The target is an AAA family ATPase from a Chloroflexia bacterium.

Target sequence: MNSILTPALNHVYWIGGSPCSGKSSIAAALAAEFGFAIYSCDDAFYRHSEIVDPRLHPTFHRLSRASCDELWMRPVEIQVAEEIALYNEEFSLILNDLGAMPGDIPILAEGAALMPHLIDDLGISRDRAIWIVPWSTFQREHYSRREWRHRVLASCTDPDAAWTNWMERDIGFAGFVRDEAFRHERPCVVVDGAQSLDELTRLVRSQFGIGEEGVRRGRW

Starting minibinder sequence: SMKSLAEETVEHMEKLAAKLQSLADRVAAAGSKSEAQELEKGSYQFQLRHFFDVFSDAKPEMTEEQLKRFNKAFDKVIDLLKLLG

Predicted complex (target, then binder):
Amino acid sequence: MNSILTPALNHVYWIGGSPCSGKSSIAAALAAEFGFAIYSCDDAFYRHSEIVDPRLHPTFHRLSRASCDELWMRPVEIQVAEEIALYNEEFSLILNDLGAMPGDIPILAEGAALMPHLIDDLGISRDRAIWIVPWSTFQREHYSRREWRHRVLASCTDPDAAWTNWMERDIGFAGFVRDEAFRHERPCVVVDGAQSLDELTRLVRSQFGIGEEGVRRGRW
Amino acid sequence: SMKSLAEETVEHMEKLAAKLQSLADRVAAAGSKSEAQELEKGSYQFQLRHFFDVFSDAKPEMTEEQLKRFNKAFDKVIDLLKLLG
């Protein structure tokens, strides 16, 4: 059993998922309601990208120096596998960040990097973690309206193919998260646009038991 | 503390623009891009590409002022990347 299962993380609530899931908005709403701190994995990614070690974070290091074609023009399955590898490598940096935050208020940690197997390996209670992913149809609709991405992909040999691969990579990652959450018997919500932000927020609040137990009573 | 995802996203794009401006100034002063500066540009370009997954989650929460700031910084980042080749 890994020693990082110590009580130092028992004040953290974990919201994983994939792009286009609404996880960040849900975390923001809960933090505003209950006065929790937020740890954003996407925000931390930029800080971590500046300190990667090629021996400890080889995938992260390589991808941060990759050309457009090296990122987007290889098979989608490879791109998904590399994303998973990068997040596996980054997780120790995330744990270090969380350990450095004040422990006297609860933390809502949210982001795609919080993959189900990583959280399960920590022994995190099922009522402290949830994953949120979109249906592929919902995700494709939202990606069809992102014209500015073409400006970013202009340096690829085939920007239209790179855009398609980017969308397919994100869909593939969402599927991986859903499948892993199921395999580890972890809660996973699949969003299709029928649910409002308020409904999703209430679902996550219920999963975490917040407000029913009283966050200030717990002294985490 | 209580800084929203929207505000964090805007500030990070502004920081990226500032880093690219600094790089562009150093390249201009040297008259050409060194190998180390080419790698530095690549790192910023990688950060920008991952950034758009964050932006898709942040955009619905942005005020009109935040969106204006974001777009200004984004345009500067794109222009500087084109300038740097």
């Amino acid at each position: 059993m890994n020693s990082i299962l110590t009580p130092a993380l028992n004040h953290v609530y974990w919201i994983g998922g994939s792009p286009c899931s609404g996880k960040s908005s849900i975390a923001a709403a809960l933090a505003a309601e209950f006065g929790f701190a937020i740890y954003s994995c996407d925000d931390a990614f930029y800080r971590h990208s500046e300190i990667v070690d090629p021996r400890l974070h080889p995938t992260f290091h390589r991808l941060s120096r990759a050309s457009c074609d090296e990122l987007w023009m290889r098979p989608v399955e490879i791109q998904v596998a590399e994303e998973i590898a990068l997040y596996n490598e980054e997780f120790s940096l995330i744990l270090n960040d969380l350990g450095a935050m004040p422990g006297d208020i609860p933390i809502l940690a949210e982001g795609a990097a919080l993959m189900p197997h990583l959280i399960d390996d920590l022994g995190i209670s099922r009522d402290r973690a949830i994953w949120i992913v979109p249906w592929s149809t919902f995700q494709r609709e939202h990606y069809s309206r992102r014209e500015w991405r073409h400006r970013v992909l202009a340096s690829c040999t085939d920007p239209d193919a790179a855009w398609t691969n980017w969308m397919e990579r994100d869909i593939g990652f969402a599927g991986f998260v859903r499948d892993e959450a199921f395999r580890h018997e972890r809660p996973c919500v699949v969003v299709d646009g029928a649910q409002s932000l308020d409904e999703l927020t209430r679902l996550v609040r219920s999963q975490f038991g917040i407000g029913e137990e009283g966050v200030r009573r717990g002294r985490w | 503390s209580m800084k929203s995802l929207a505000e964090e996203t805007v500030e990070h794009m502004e920081k990226l623009a500032a880093k690219l401006q600094s790089l562009a100034d150093r390249v201009a002063a040297a008259g050409s891009k060194s190998e180390a500066q080419e790698l530095e540009k690549g790192s910023y370009q990688f950060q920008l590409r991952h950034f758009f997954d964050v932006f898709s989650d942040a955009k619905p929460e942005m005020t009109e002022e935040q969106l204006k700031r974001f777009n200004k910084a984004f345009d500067k980042v794109i222009d500087l990347l084109k300038l740097l080749g």

Every structure and outcome here is a computer prediction, untested by experiment.

The first mutant changes the binder's aspartate 57 to serine, and its predicted grip on the target is looser than before. The mutation removes a negative charge from helix 2, but neither version can be placed reliably on the target, so contacts offer no explanation. The starting design remains the parent sequence.

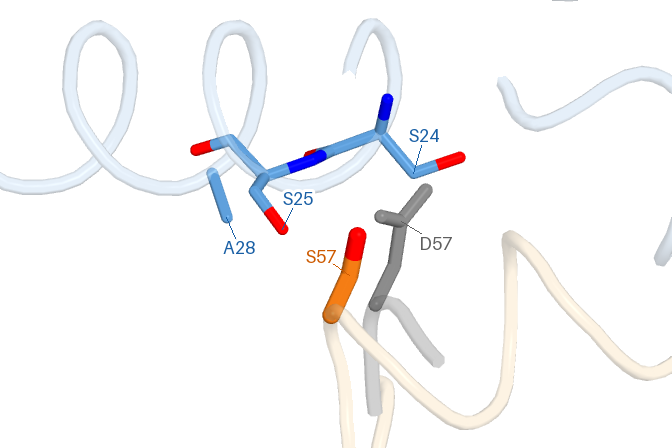
Aspartate 57 to serine near target Ser24, Ser25 and Ala28, with the old binder overlaid on the new pose, the old side chain gray, the new one orange and target residues blue. These views use one predicted model apiece and draw its polar contacts as dashes; some don't hold up in repeat predictions, and the text doesn't count them.

Phenylalanine 46 to histidine and histidine 50 to asparagine come together in helix 2, and modelled binding is judged worse than the parent's. Both side chains become smaller and more polar, but with the docking still uncertain, the cause is unclear. Neither is kept.

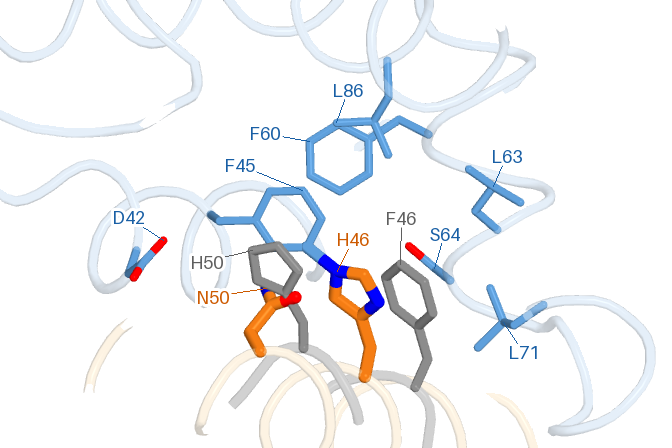
Phenylalanine 46 to histidine and histidine 50 to asparagine, near target Asp42, Phe45 and Phe60.

Glycine 42 to tyrosine with phenylalanine 51 to leucine yields a tighter predicted binder. Helix 2 now settles into a definite position, with Tyr42 against target Arg65, Ala66 and Ser67, and Leu51 against target Tyr46. Either mutation could be responsible, and both enter the parent sequence.

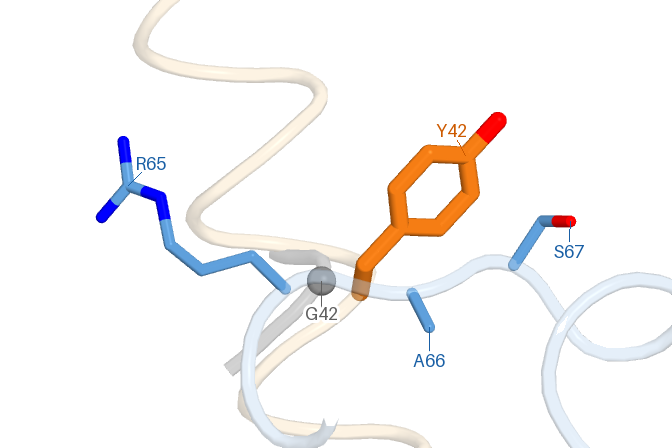
Glycine 42 to tyrosine, beside target Arg65, Ala66 and Ser67.

The model estimates that phenylalanine 74 to glutamate, in helix 3, greatly diminishes binding. The phenylalanine rests against target Trp148, Arg151 and Val152, while the mutant has no dependable placement. This patch probably needs a hydrophobic partner, even though its arginine might seem to invite an acid. Phe74 stays.

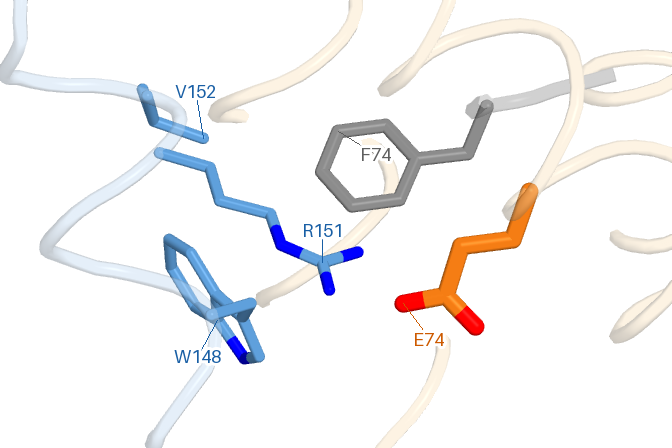
Phenylalanine 74 to glutamate, with target Trp148, Arg151 and Val152.

With glutamine 47 changed to tryptophan, the modelled complex holds about as well as before. Both side chains reach from helix 2 to lean on target Tyr46, so the large ring seems to add little. The parent keeps its glutamine.

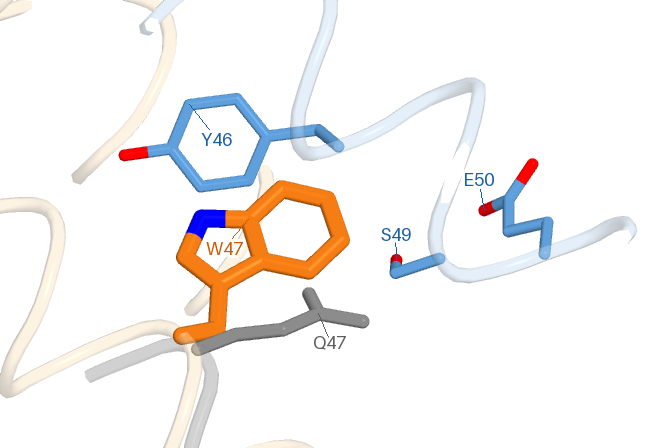
Glutamine 47 to tryptophan, near target Tyr46, Ser49 and Glu50.

Glutamate 61 to threonine, farther along helix 2, leaves the predicted grip essentially unchanged. A hydrogen bond to target Ser25 fades to a glancing contact, and binder Asp57 ends up near the similarly charged target Asp42. The bond appears dispensable, but the mutation is not carried forward.

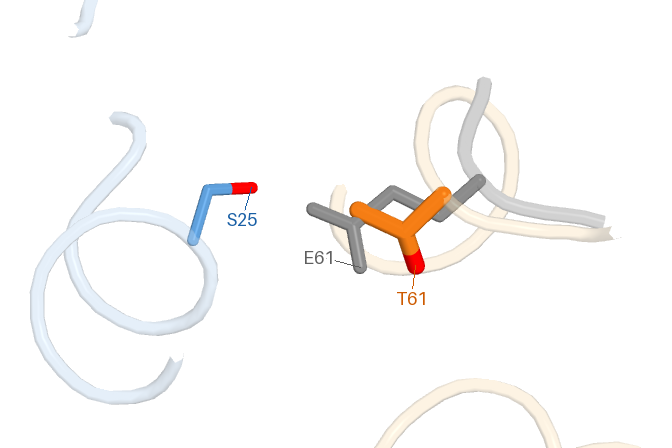
Glutamate 61 to threonine, beside target Ser25.

The next mutant pairs aspartate 53 to tyrosine with phenylalanine 55 to lysine in helix 2, and its computed binding is worse than the parent's. Tyr53 trades a hydrogen bond to target Trp166 for one to Asp170 and also touches target Pro19. Lys55 gives up the phenylalanine's contact with target Trp148, which binder Phe74 loses too. Uncovering that tryptophan may be the cost, though the mutations are not tested separately. Both are dropped.

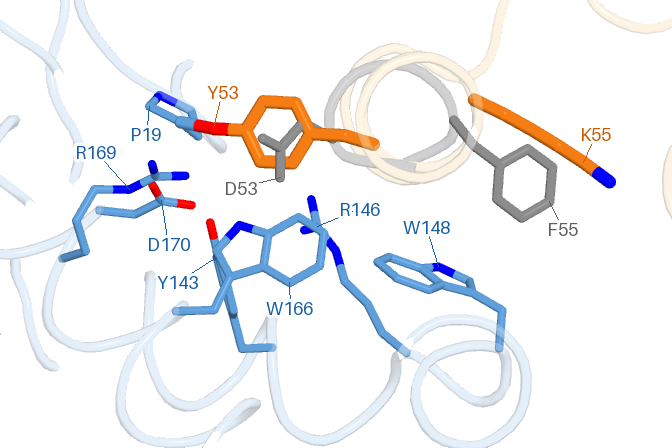
Aspartate 53 to tyrosine and phenylalanine 55 to lysine, near target Trp148, Trp166 and Asp170.

Changing tyrosine 42 to asparagine gives a binder expected to hold more tightly. The smaller residue lets go of target Ser67, stays against Arg65 and Ala66, and adds a hydrogen bond to the Arg65 backbone. A short amide seems well suited to this exposed stretch of main chain. Asn42 joins the parent sequence.

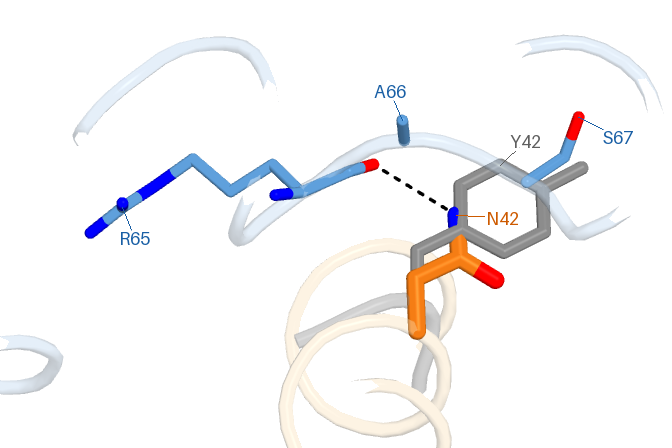
Tyrosine 42 to asparagine, with target Arg65, Ala66 and Ser67.

Glutamine 47 to leucine plus histidine 50 to tryptophan is estimated to reduce binding. Leu47 keeps contact with target Tyr46 and adds Phe45. Trp50 reaches target Tyr87 but loses the histidine's contact with Tyr46 and its hydrogen bond to the Asp42 backbone. Those losses may outweigh the gains, which include a salt bridge from binder Asp53 to target Arg146. The parent is unchanged.

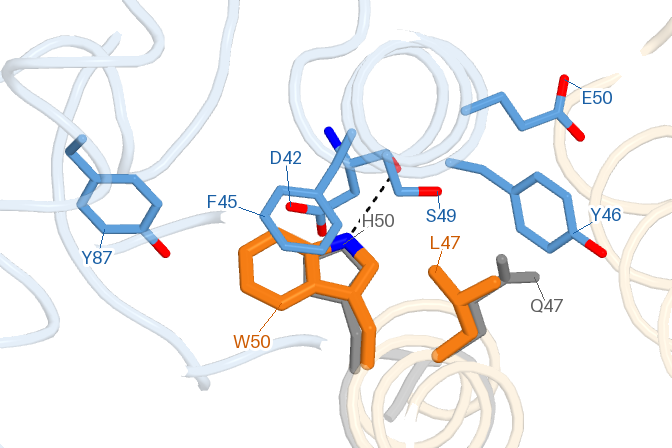
Glutamine 47 to leucine and histidine 50 to tryptophan, near target Asp42, Phe45, Tyr46 and Tyr87.

When phenylalanine 52 in helix 2 becomes tryptophan, the predicted complex weakens. The larger ring retains target Trp148 and Val152 and adds Arg146, Trp163 and Trp166. Elsewhere, however, binder His50 and Asp53 lose hydrogen bonds, and binder Met2 leaves target Ile38. The bulk may nudge its neighbors out of place, and the mutant is set aside.

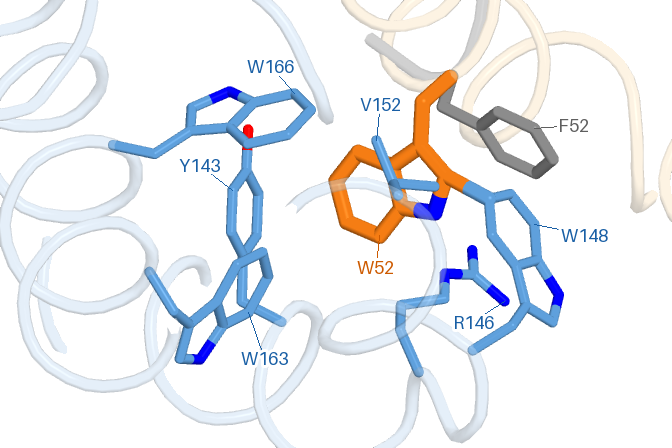
Phenylalanine 52 to tryptophan, among target Arg146, Trp148, Val152, Trp163 and Trp166.

With histidine 12 to tyrosine and phenylalanine 74 to glutamate, the predicted grip is far looser. In the parent, His12 in helix 1 hydrogen bonds to target Asp43 and touches Tyr46, while Phe74 covers the patch around target Trp148. The mutant no longer docks convincingly and is discarded. Glu74 did similar damage alone, so this says little about Tyr12.

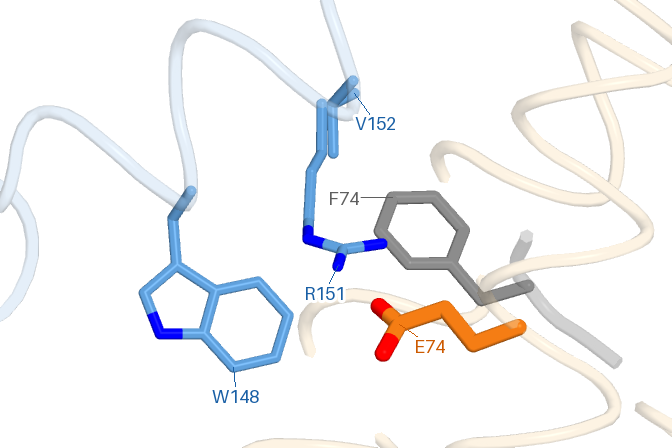
Phenylalanine 74 to glutamate, facing target Trp148, Arg151 and Val152.

Phenylalanine 52 to methionine is compared with the parent next, and modelled binding is far better. Methionine keeps contact with target Trp148 but leaves Val152. Binder Gln47 gains hydrogen bonds to target Ser49 and Glu50, and binder Asp53 switches its salt bridge from target Arg169 to Arg146, although binder Phe46 parts from target Leu71. A slimmer, flexible side chain plausibly lets the helix seat better. Met52 is carried forward.

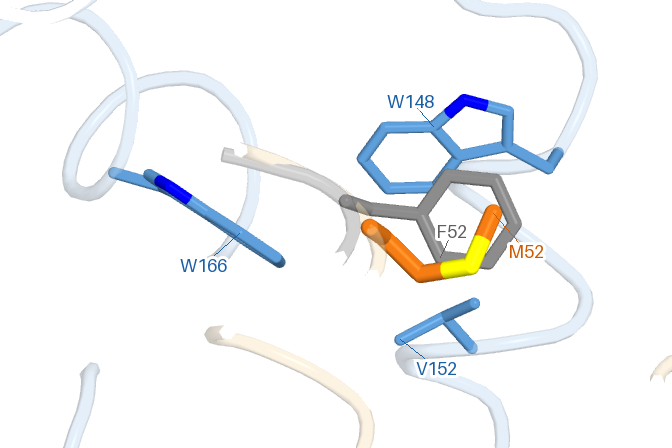
Phenylalanine 52 to methionine, near target Trp148, Val152 and Trp166.

Phenylalanine 46 to methionine with leucine 51 to isoleucine yields predicted binding roughly equal to the parent's. Met46 holds on to target Phe45 and Ser64 but not Phe60 or Leu63, while Ile51 meets target Tyr46 as leucine did. These hydrophobic swaps seem tolerated as a pair, but neither is adopted.

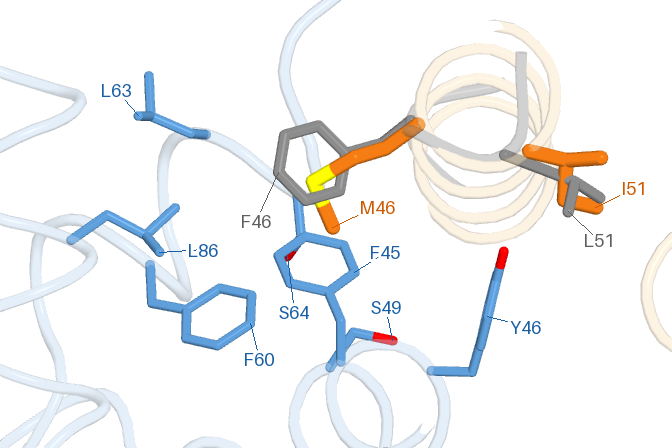
Phenylalanine 46 to methionine and leucine 51 to isoleucine, near target Phe45, Tyr46, Phe60 and Ser64.

By the model's estimate, aspartate 53 to arginine makes little difference to binding. The aspartate pairs with target Arg146 and hydrogen bonds to Trp166, but lies near the negative Asp170. Arginine instead forms salt bridges with target Glu83 and Asp170 and a hydrogen bond to Tyr87, but lies near the positive Arg169. Either charge apparently meets both attraction and repulsion here. The parent retains Asp53.

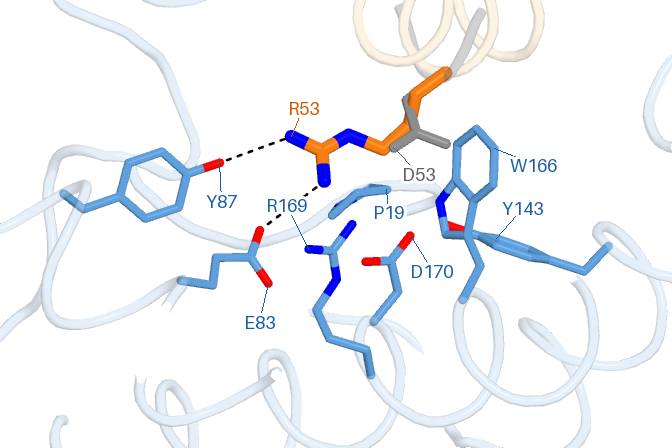
Aspartate 53 to arginine, among target Glu83, Tyr87, Arg169 and Asp170.

After serine 43 to aspartate and glutamate 61 to serine, both in helix 2, the computed complex is weaker. Position 43 keeps its main-chain hydrogen bond to target Ser64, and position 61 loses its faint touch on target Ser25. Binder Gln47 also loses its bonds to target Ser49 and Glu50, which may matter more. Neither mutation is kept.

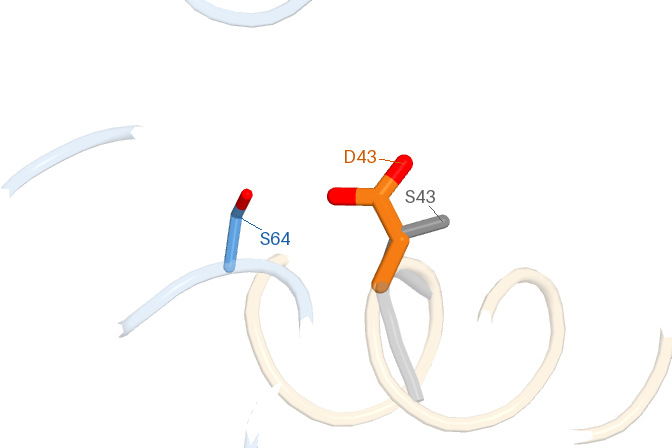
Serine 43 to aspartate, beside target Ser64.

Glutamine 47 to tryptophan with aspartate 53 to phenylalanine loosens the predicted grip. Trp47 still hydrogen bonds to target Ser49, but no longer to Glu50. Phe53 lies against target Pro19 and Trp166, without the aspartate's salt bridge or hydrogen bond. Lost polar bonds are a likely cause. Trp47 was neutral alone, but that was before the glutamine had its hydrogen bonds, so either mutation could contribute. The parent stands.

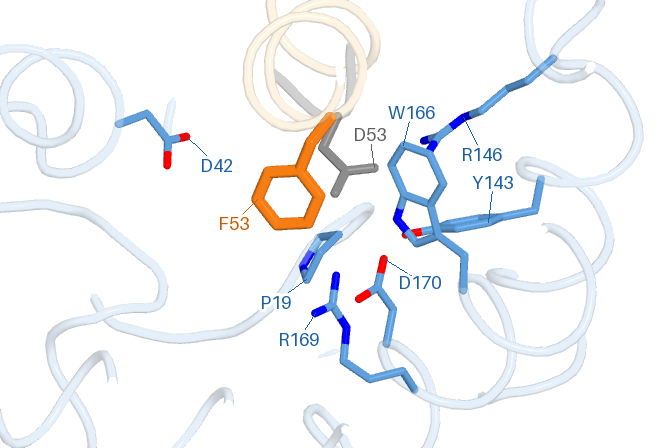
Aspartate 53 to phenylalanine, near target Pro19, Arg146, Trp166 and Asp170.

A mutant combining glutamate 8 to arginine with aspartate 53 to asparagine is predicted to bind better than the parent. In helix 1, Arg8 replaces a like-charge pairing with a salt bridge to target Asp43. Neutral Asn53 gives up the salt bridge to target Arg146 but hydrogen bonds to both Arg146 and Asp170, still resting on Trp166. Each mutation plausibly relieves repulsion, though their shares cannot be separated. Both enter the parent sequence.

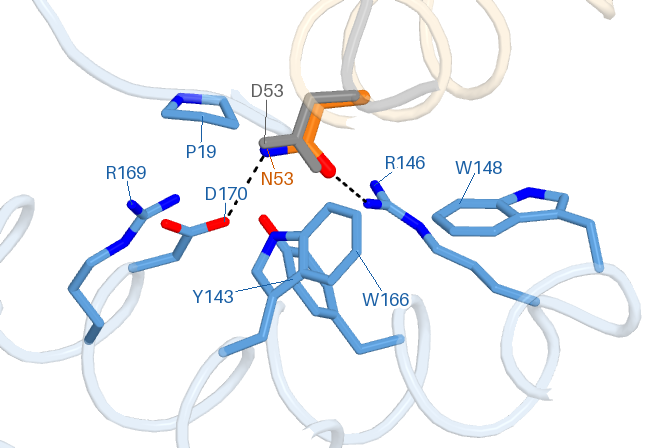
Aspartate 53 to asparagine, with target Arg146, Trp166 and Asp170.

Arginine 8 to histidine with methionine 52 to arginine is estimated to cut binding sharply. His8 makes a hydrogen bond to target Asp43 in place of the salt bridge. Arg52 touches target Trp148, as methionine did, and also Val152, bringing a charge to a largely nonpolar spot. Binder Gln47 loses its bond to target Ser49 as well. Either mutation may be to blame, and both are rejected.

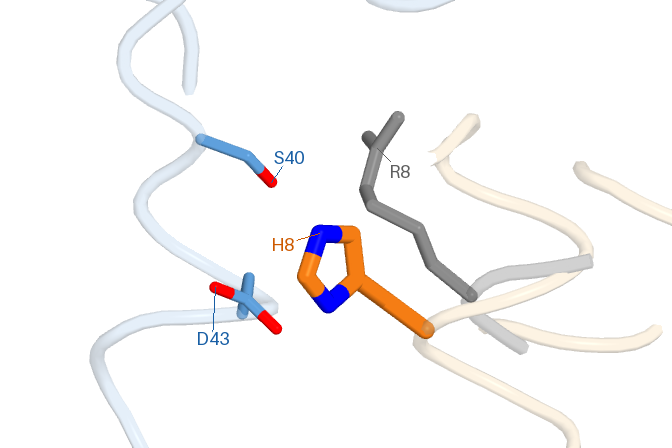
Arginine 8 to histidine, near target Ser40 and Asp43.

The best design of the series differs from the start by Arg8, Asn42, Leu51, Met52 and Asn53. It has a confidently modelled interface and is predicted to bind far better than the starting minibinder.

Final sequence: SMKSLAERTVEHMEKLAAKLQSLADRVAAAGSKSEAQELEKNSYQFQLRHLMNVFSDAKPEMTEEQLKRFNKAFDKVIDLLKLLG

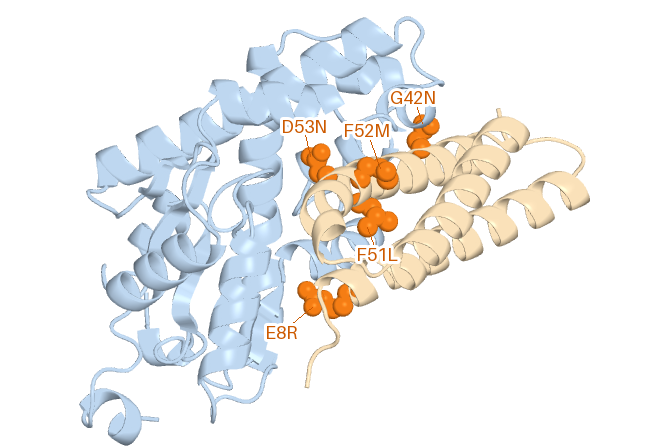
The final complex, with the target pale blue, the binder pale orange and side chains that differ from the start as orange spheres.

The predictions favor a binder whose helix 2 carries most of the interface, mixing hydrophobic and polar side chains. Its hydrophobic positions include 46, against target Phe45 and Phe60, and 51, against target Tyr46, both with some apparent latitude. Binder Met52 and Phe55 cover target Trp148, and at 52 methionine outperforms both aromatic residues tried. The favored polar residues are Asn42 for the target's Arg65 backbone, Gln47 for target Ser49 and Glu50, His50 for target Asp42, and Asn53 between the opposite charges of target Arg146 and Asp170.

The other helices extend this surface. Helix 3 supplies Phe74 to the target's Trp148, Arg151 and Val152, while helix 1 meets target Asp43 with a positive Arg8 and a hydrogen-bonding His12.

The clearest things to avoid, according to the predictions, are glutamate at binder position 74 and tryptophan at 52. Positive charges at 52 or 55, aromatic rings at 53 and replacements for His50 also look unfavorable, though that evidence comes only from paired mutations. Extra contacts seem to count for little if they cost the hydrogen bonds around them.